The starting design was a nanobody that lay across strands and loops of a YbgC/YbaW family acyl-CoA thioester hydrolase from Butyrivibrio. All structures and binding effects described here were predicted by computation, not measured.

Target sequence: MYNYERQVKYYETDKMGVVHHSNYIRWFEEARVEFMRDNDISYRHMEEEGIQIPVVSVSCKYKSPAKFDDDVIVKTWIKKFNGIIIELAYEVVDKNDGQIRVTGESSHCFVDDKTFKPINLKREREDLYNRFEKAAEE

Starting nanobody: EVQLQESGGGLVQAGGSLRLSCAASGSTDSIIAEGWYRQAPGKQREVVAVIIREIATYYVDSVKGRFTISRDNAKNTVYLQMNSLKPEDTAVYYCNVWVLLPDLTEEWGKGTLVTVSS

Predicted complex (target, then binder):
């Protein structure tokens, strides 16, 4: 599990200071990028290895609103990983009282950057497979 | 196992359009991605377009804005709409699918010839 801290920005909110629902998906991406950096599986590293990781799906469930100037934690963890498809889970909570704002999931496929075919990390990039598998155990 | 049949190739003038079809039969529920590849005479086979889980699409730069990959789930058929065709698009076009059952495997069609005359 990885904790990404951020502050709600004024431009992310409506006139009443309530976060527009579309911004939570952007926060998931921010947290995912930092999660991957923290586990030595950064997007830059994957690109250097000739791998892209397209988003196949993203979902959100809205529990309670976040507001301008709130501090939030976006929790990120691997829900499922088989070396071909990875599923991530997200939980956005208030930093002060831990109240849940949003839960979400995303699904991704590993592809070769030249052929765009799906790849099996376990068979073709065992070192990367082991890094993701270890990250999923935490 | 999945079987693939391409159709829609042929001779067309530059600037024209063709629509390629690839019908899949067999264990089609296990398909996670479909693609079109092409091989021009004396060249290596190259990616043209890929669609993953019916949603995520990728195109090689040389066809962006001209070609569109799409899928009809009811017919288990993937299409390549090719517009504004150029002589350099002349190639044998291959349909390809990736199947997850139990492992990731790849199946290829026999290919269909597209010739673009100047």
């Amino acid at each position: 599990m990885y904790n990404y801290e951020r502050q709600v920005k004024y431009y992310e909110t409506d006139k009443m200071g309530v976060v527009h629902h579309s911004n939570y998906i952007r926060w998931f991406e921010e947290a995912r990028v930092e999660f991957m950096r923290d586990n030595d599986i950064s997007y830059r590293h994957m690109e250097e290895e000739g791998i892209q990781i397209p988003v196949v799906s993203v979902s959100c469930k809205y529990k309670s609103p976040a507001k301008f100037d709130d501090d939030v934690i976006v929790k990120t963890w691997i829900k499922k990983f088989n070396g071909i498809i990875i599923e991530l889970a997200y939980e956005v909570v208030d930093k002060n009282d831990g109240q849940i704002r949003v839960t979400g999931e995303s699904s991704h496929c590993f592809v070769d950057d030249k052929t765009f075919k799906p790849i099996n990390l376990k068979r073709e990039r065992e070192d990367l497979y082991n890094r993701f598998e270890k990250a999923a155990e935490e | 196992e999945v079987q693939l049949q391409e159709s829609g190739g042929g001779l067309v003038q530059a600037g024209g359009s063709l629509r390629l079809s690839c019908a899949a039969s067999g264990s089609t529920d296990s398909i996670i991605a479909e693609g079109w590849y092409r091989q021009a005479p004396g060249k290596q086979r190259e990616v043209v377009a890929v669609i993953i889980r019916e949603i995520a699409t990728y195109y090689v730069d040389s066809v962006k804005g001209r070609f569109t990959i799409s899928r009809d789930n009811a017919k288990n058929t993937v299409y390549l709409q090719m517009n504004s065709l150029k002589p350099e698009d002349t190639a044998v076009y291959y349909c390809n699918v990736w199947v997850l059952l139990p492992d990731l495997t790849e199946e290829w069609g026999k290919g269909t010839l597209v010739t673009v005359s100047s």

Numbering runs sequentially along each chain, not by an antibody scheme. The binder's Val47, Val50 and Tyr58 gathered around target Phe116, while its Ile32, Ala33, Trp98 and Leu104 surrounded target Pro118. In CDR2, Ile52 and Arg53 reached the target's strands at Cys109 and Val56. Binder Tyr37 hydrogen-bonded to the backbone of target Thr115, and binder Asp103 formed a salt bridge with target Arg123.

The first variant had valine in place of Ala33 in CDR1 and threonine in place of Ile55 in CDR2. The alanine had rested on target Pro118, and the isoleucine had grazed target Val56. The pair was predicted to stabilize the complex and became the incumbent, the best design so far and the base for further mutations. Val33 stayed on Pro118, and Thr55 hydrogen-bonded to the backbone of target Val55, though binder Val47 left target Thr115. Either fuller packing or the new bond could explain the gain.

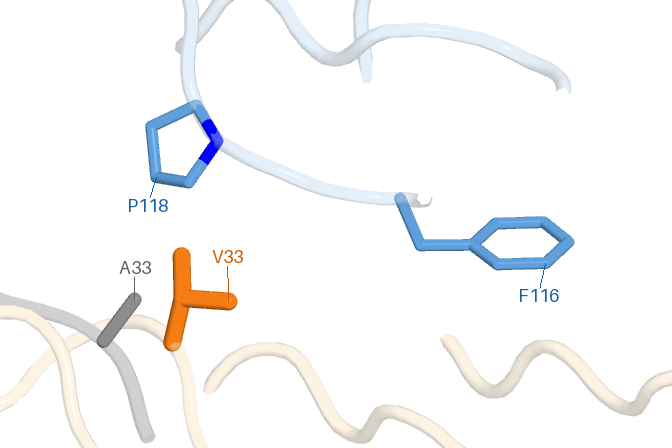
Valine in place of Ala33 near target Phe116 and Pro118, with the old side chain gray, the new one orange and target residues blue. The close-ups each come from a single predicted structure, whose polar contacts are dashed; the text follows the consensus of the predictions, so the two can differ.

Valine in place of Ile52 came with histidine in place of Tyr58, both in CDR2. Ile52 had touched target Pro54 and Cys109, while Tyr58 had hydrogen-bonded to target Gln52 and leaned on Phe116. The prediction was essentially unchanged, and the incumbent stayed. The binder shifted: Val52 added target Val56 and Phe116, and His58 kept Phe116 while bonding to the backbone of target Lys114. Binder Ala56 took over from Val47 against Phe116, so gains and losses may have balanced.

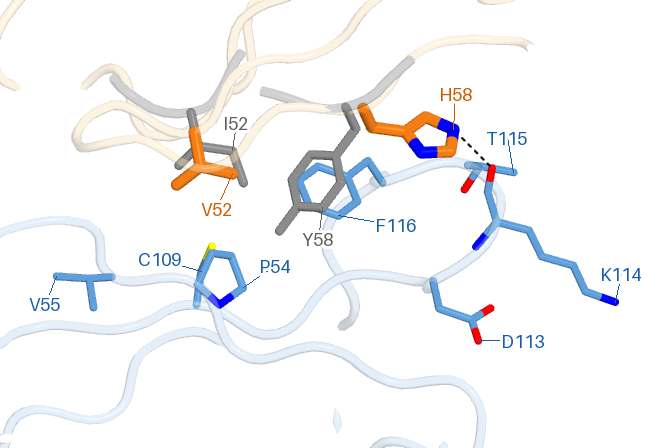
Valine in place of Ile52 and histidine in place of Tyr58, with target Pro54, Cys109, Lys114 and Phe116.

Another variant put threonine in place of Ile52 and glutamine in place of Tyr59. The isoleucine had packed against target Pro54 and Cys109; the tyrosine had only brushed Phe116. This was computed to be unfavorable. Thr52 kept Pro54 and bonded to the backbone of target Val55 but lost Cys109, and Gln59 made no lasting contact. The hydrogen bond may not have repaid the lost nonpolar packing.

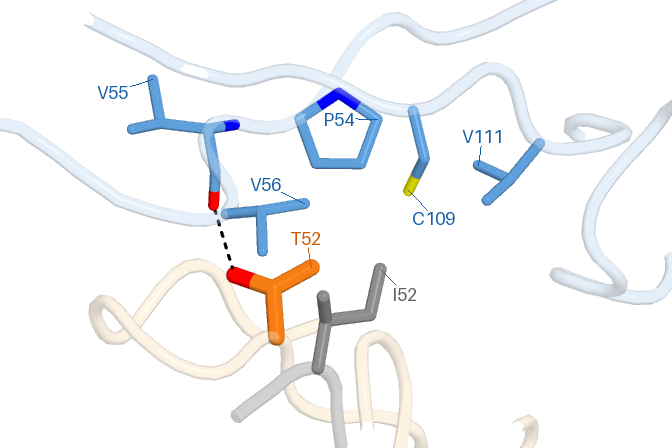
Threonine in place of Ile52, with target Pro54, Val55 and Cys109.

Leucine in place of Thr55 was paired with isoleucine in place of Trp98 in CDR3. The threonine had bonded to the target backbone, and the tryptophan had covered target Lys117 and Pro118. The variant came out far behind in the prediction, with no reliable binding arrangement. Leucine lacks a hydroxyl and isoleucine lacks a broad ring, and either loss could have mattered.

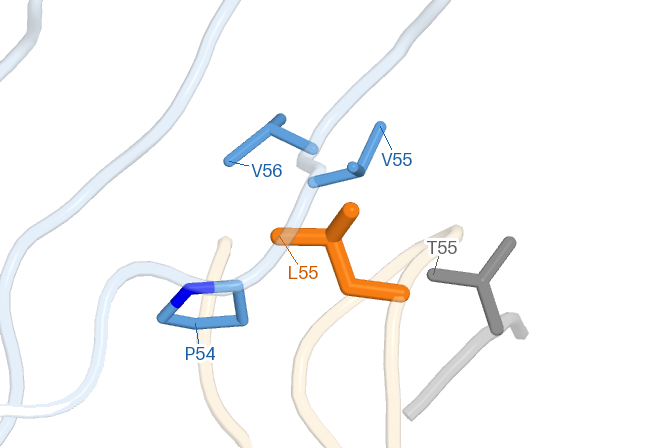
Leucine in place of Thr55, laid onto the incumbent's pose beside target Pro54, Val55 and Val56.

Next came tyrosine in place of Val33, which had touched target Pro118, and tryptophan in place of Arg53, which had touched target Val56. Together they were predicted to destabilize the complex greatly. The binder could not be placed with confidence, so crowding by the large rings remained only a plausible guess.

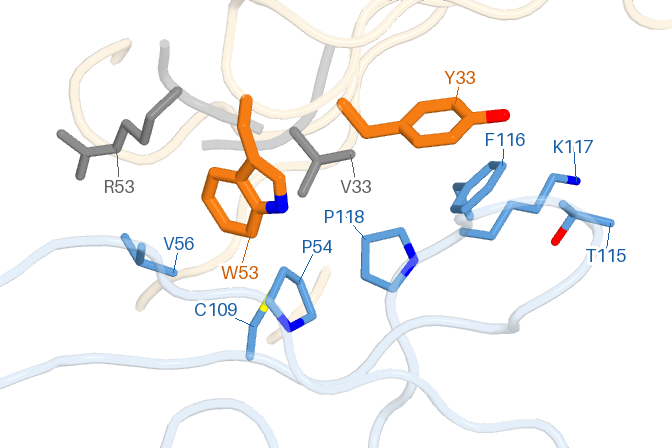
Tyrosine in place of Val33 and tryptophan in place of Arg53, with target Val56, Phe116 and Pro118.

A single mutation put leucine in place of Ile32, a CDR1 residue that in the incumbent lay against target Val56. It was computed to be favorable and was carried forward. Leu32 packed against target Ile85 and Cys109 instead. The two side chains are isomers, so shape was the likely cause: branching farther from the backbone seemed to suit this nonpolar strand surface.

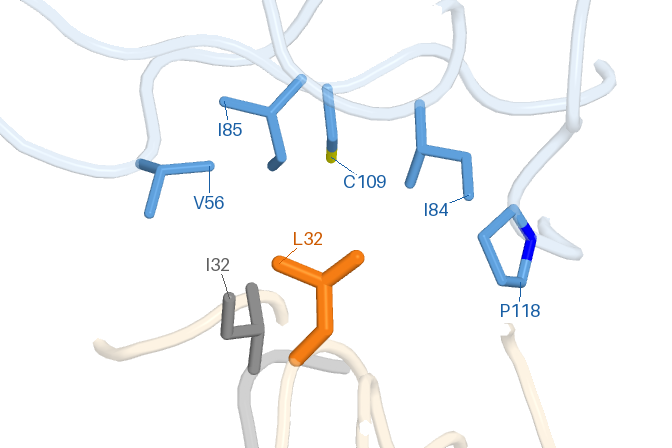
Leucine in place of Ile32, with target Val56, Ile85 and Cys109.

Phenylalanine in place of Leu32 was then combined with histidine in place of Asp103 in CDR3. The leucine had sat on target Ile85 and Cys109, and the aspartate by now only skimmed Arg123. The prediction put this variant far behind. Phe32 exchanged Ile85 for Val56, and His103 had no stable partner. Binder Arg53 lost Val56, while binder Leu100 gained Pro118. A poorly fitting ring, the lost negative charge or both could have been responsible.

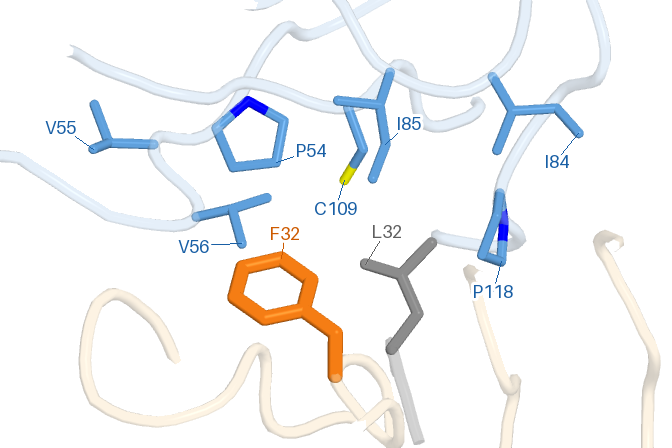
Phenylalanine in place of Leu32, with target Val56, Ile85 and Cys109.

Within CDR3, leucine in place of Asp103 accompanied arginine in place of Leu104. The aspartate had lain near target Arg123, and Leu104 against target Ile84 and Pro118. The result was computed to be highly unfavorable, and no dependable pose emerged. Removing an acid and adding a base near Arg123 may have caused repulsion, besides giving up a nonpolar contact.

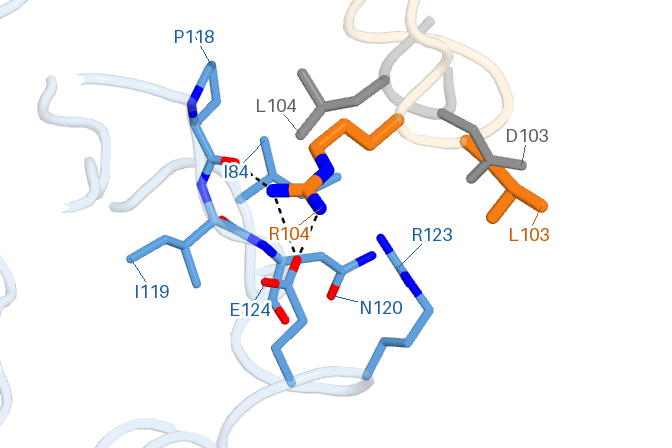
Leucine in place of Asp103 and arginine in place of Leu104, with target Ile84, Pro118 and Arg123.

Glycine in place of Glu54 altered a CDR2 residue that had no persistent contact with the target. It was predicted to destabilize the complex. Gly54 grazed target Val56, and binder Ile52 lost target Cys109. Glycine frees the backbone, so the mutation may have loosened its neighbors' packing in this design.

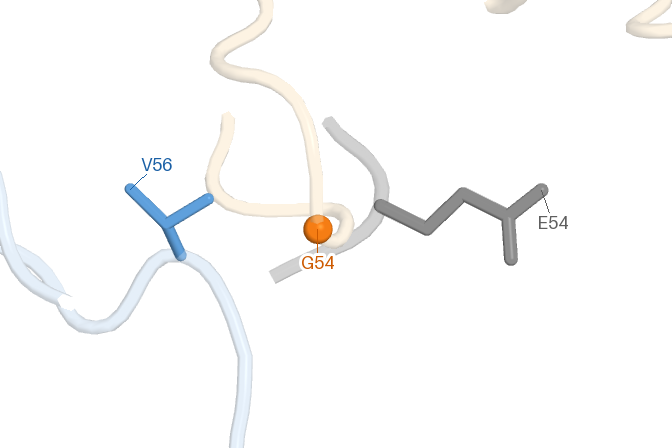
Glycine in place of Glu54, beside target Val56.

Isoleucine in place of Leu32 was tried with threonine in place of Asp103. The leucine had engaged target Ile85 and Cys109, and the aspartate had lightly touched Arg123. This variant fell far behind in the prediction. Ile32 held only Ile85, Thr103 found no steady partner, and binder Val47 lost target Phe116. The result agreed with the earlier preference for leucine, though losing the acid may also have contributed.

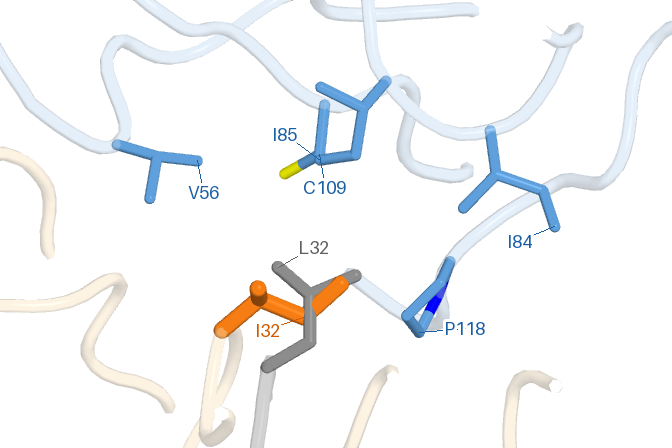
Isoleucine in place of Leu32, with target Ile85, Cys109 and Pro118.

Glycine in place of Glu54 appeared again, now with methionine in place of Tyr58. The glutamate had lacked a regular partner, while the tyrosine had hydrogen-bonded to target Gln52 and rested on Val111 and Phe116. The pair came out ahead in the prediction and became the incumbent. Met58 packed against target Gln52, Pro54, Val111 and Phe116, while Gly54 made no lasting contact. Binder Leu32 gained target Pro118, and binder Tyr37 engaged Lys117 and the Thr115 backbone, although binder Thr55 lost its bond to Val55. Since the glycine alone had been unfavorable, methionine probably supplied the benefit, its flexible chain fitting the patch more closely than a rigid ring.

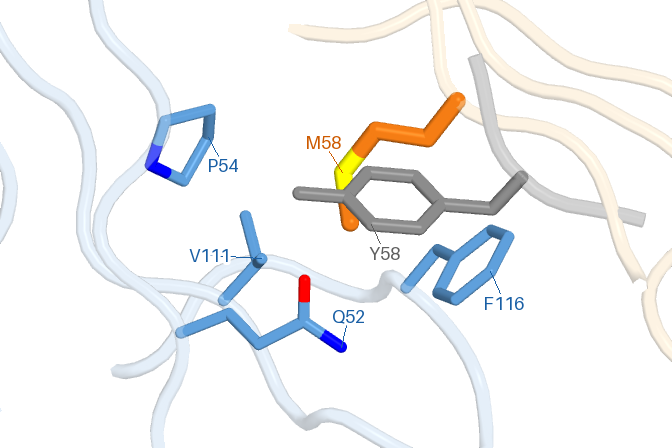
Methionine in place of Tyr58, with target Gln52, Pro54, Val111 and Phe116.

On this base, isoleucine in place of Leu32 came with serine in place of Leu104. Both leucines had touched target Pro118, the first also Ile85 and Cys109 and the second Ile84. The combination was computed to be unfavorable. Both new residues made only glancing contacts, and binder Leu100 lost Ile84, suggesting that this nonpolar patch was left poorly covered.

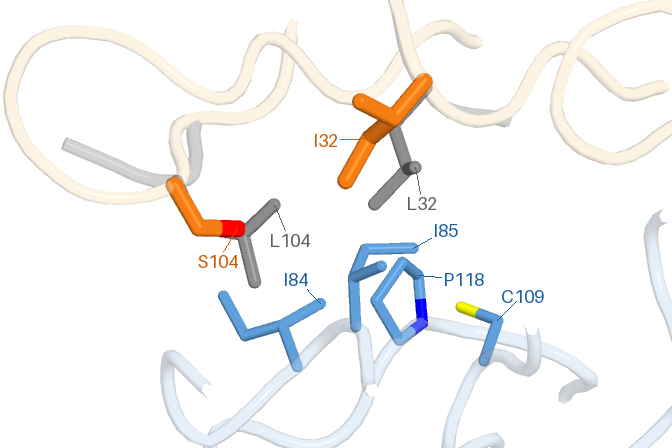
Isoleucine in place of Leu32 and serine in place of Leu104, with target Ile84, Ile85, Cys109 and Pro118.

Isoleucine in place of Thr28 in CDR1 and glycine in place of Leu101 in CDR3 changed two residues without steady target contacts. Predicted stability stayed about level, and neither mutation was kept. The new residues also stood clear of the target. Elsewhere, binder Asp103 gained a hydrogen bond to target Asn120, and binder Leu32 lost Pro118.

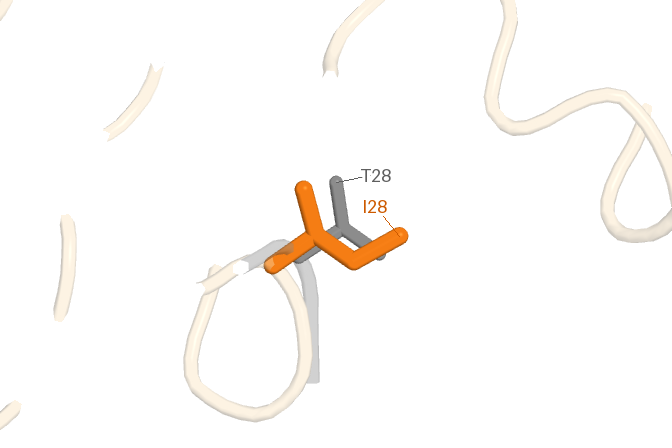
Isoleucine in place of Thr28, with no target residue close enough to draw.

Glycine in place of Ser30 changed another CDR1 residue with no regular target partner. It was computed to be roughly neutral, and the incumbent stood. Gly30 made no lasting contact either. Binder Leu32 again lost target Pro118, which suggested that this particular contact mattered little.

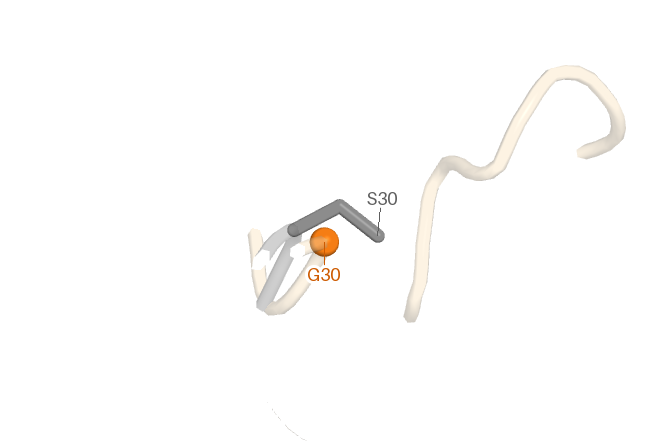
Glycine in place of Ser30, with no target residue near enough to show.

Serine in place of Val33 was joined by serine in place of Val99 in CDR3. Val33 had rested on target Pro118, whereas Val99 had no consistent contact. The variant came out about even in the prediction and was not adopted. Ser33 only brushed Pro118, Ser99 remained unengaged, and binder Ile52 lost target Pro54. The contacts did not explain why these losses cost so little.

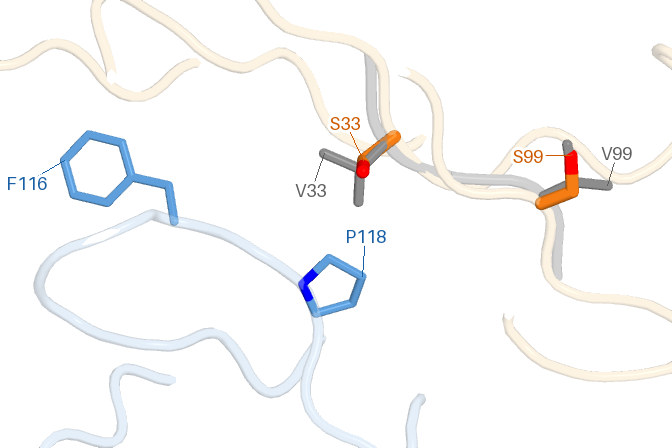
Serine in place of both Val33 and Val99, with target Phe116 and Pro118.

The best design overall carried Leu32, Val33, Gly54, Thr55 and Met58, and came out far ahead of the start in the prediction.

Final nanobody: EVQLQESGGGLVQAGGSLRLSCAASGSTDSILVEGWYRQAPGKQREVVAVIIRGTATMYVDSVKGRFTISRDNAKNTVYLQMNSLKPEDTAVYYCNVWVLLPDLTEEWGKGTLVTVSS

Its interface was modelled with confidence. In that model, binder Thr55 bonded to the backbone of target Val56, and binder Glu106 formed a salt bridge with target Lys117.

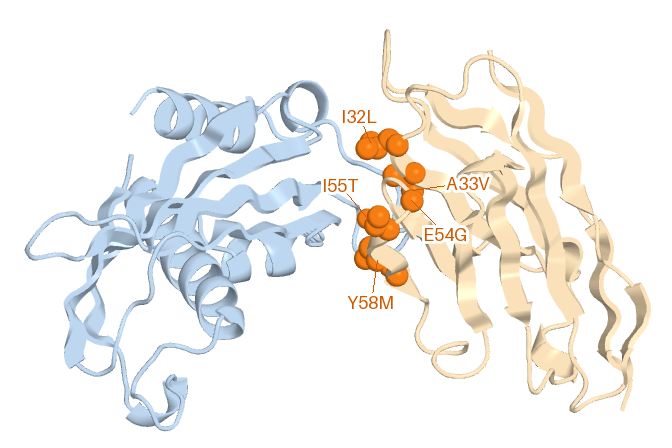
The whole final complex, with the target pale blue, the binder pale orange and side chains that differ from the start as orange spheres.

Against this target, the predictions favored well-fitted nonpolar side chains, most clearly leucine at binder position 32 against target Ile85 and Cys109, and methionine at 58 against Pro54, Val111 and Phe116. The favored design also kept Val47 and Val50 on target Phe116, Ile52 on Cys109, Trp98 on Lys117 and Pro118, and Leu104 on Ile84, with Tyr37 and Thr55 offering hydroxyls to the target backbone. Position 33 accepted a small residue, valine or serine.

The predictions disfavored glycine at 54 on its own. They also disfavored variants with large rings at 32 or at 33 and 53, polar residues at 52 or 104, aliphatic replacements for Thr55 and Trp98, or any of the tested replacements for Asp103 near target Arg123. Those warnings came from paired mutations, so the share owed to each position remained uncertain.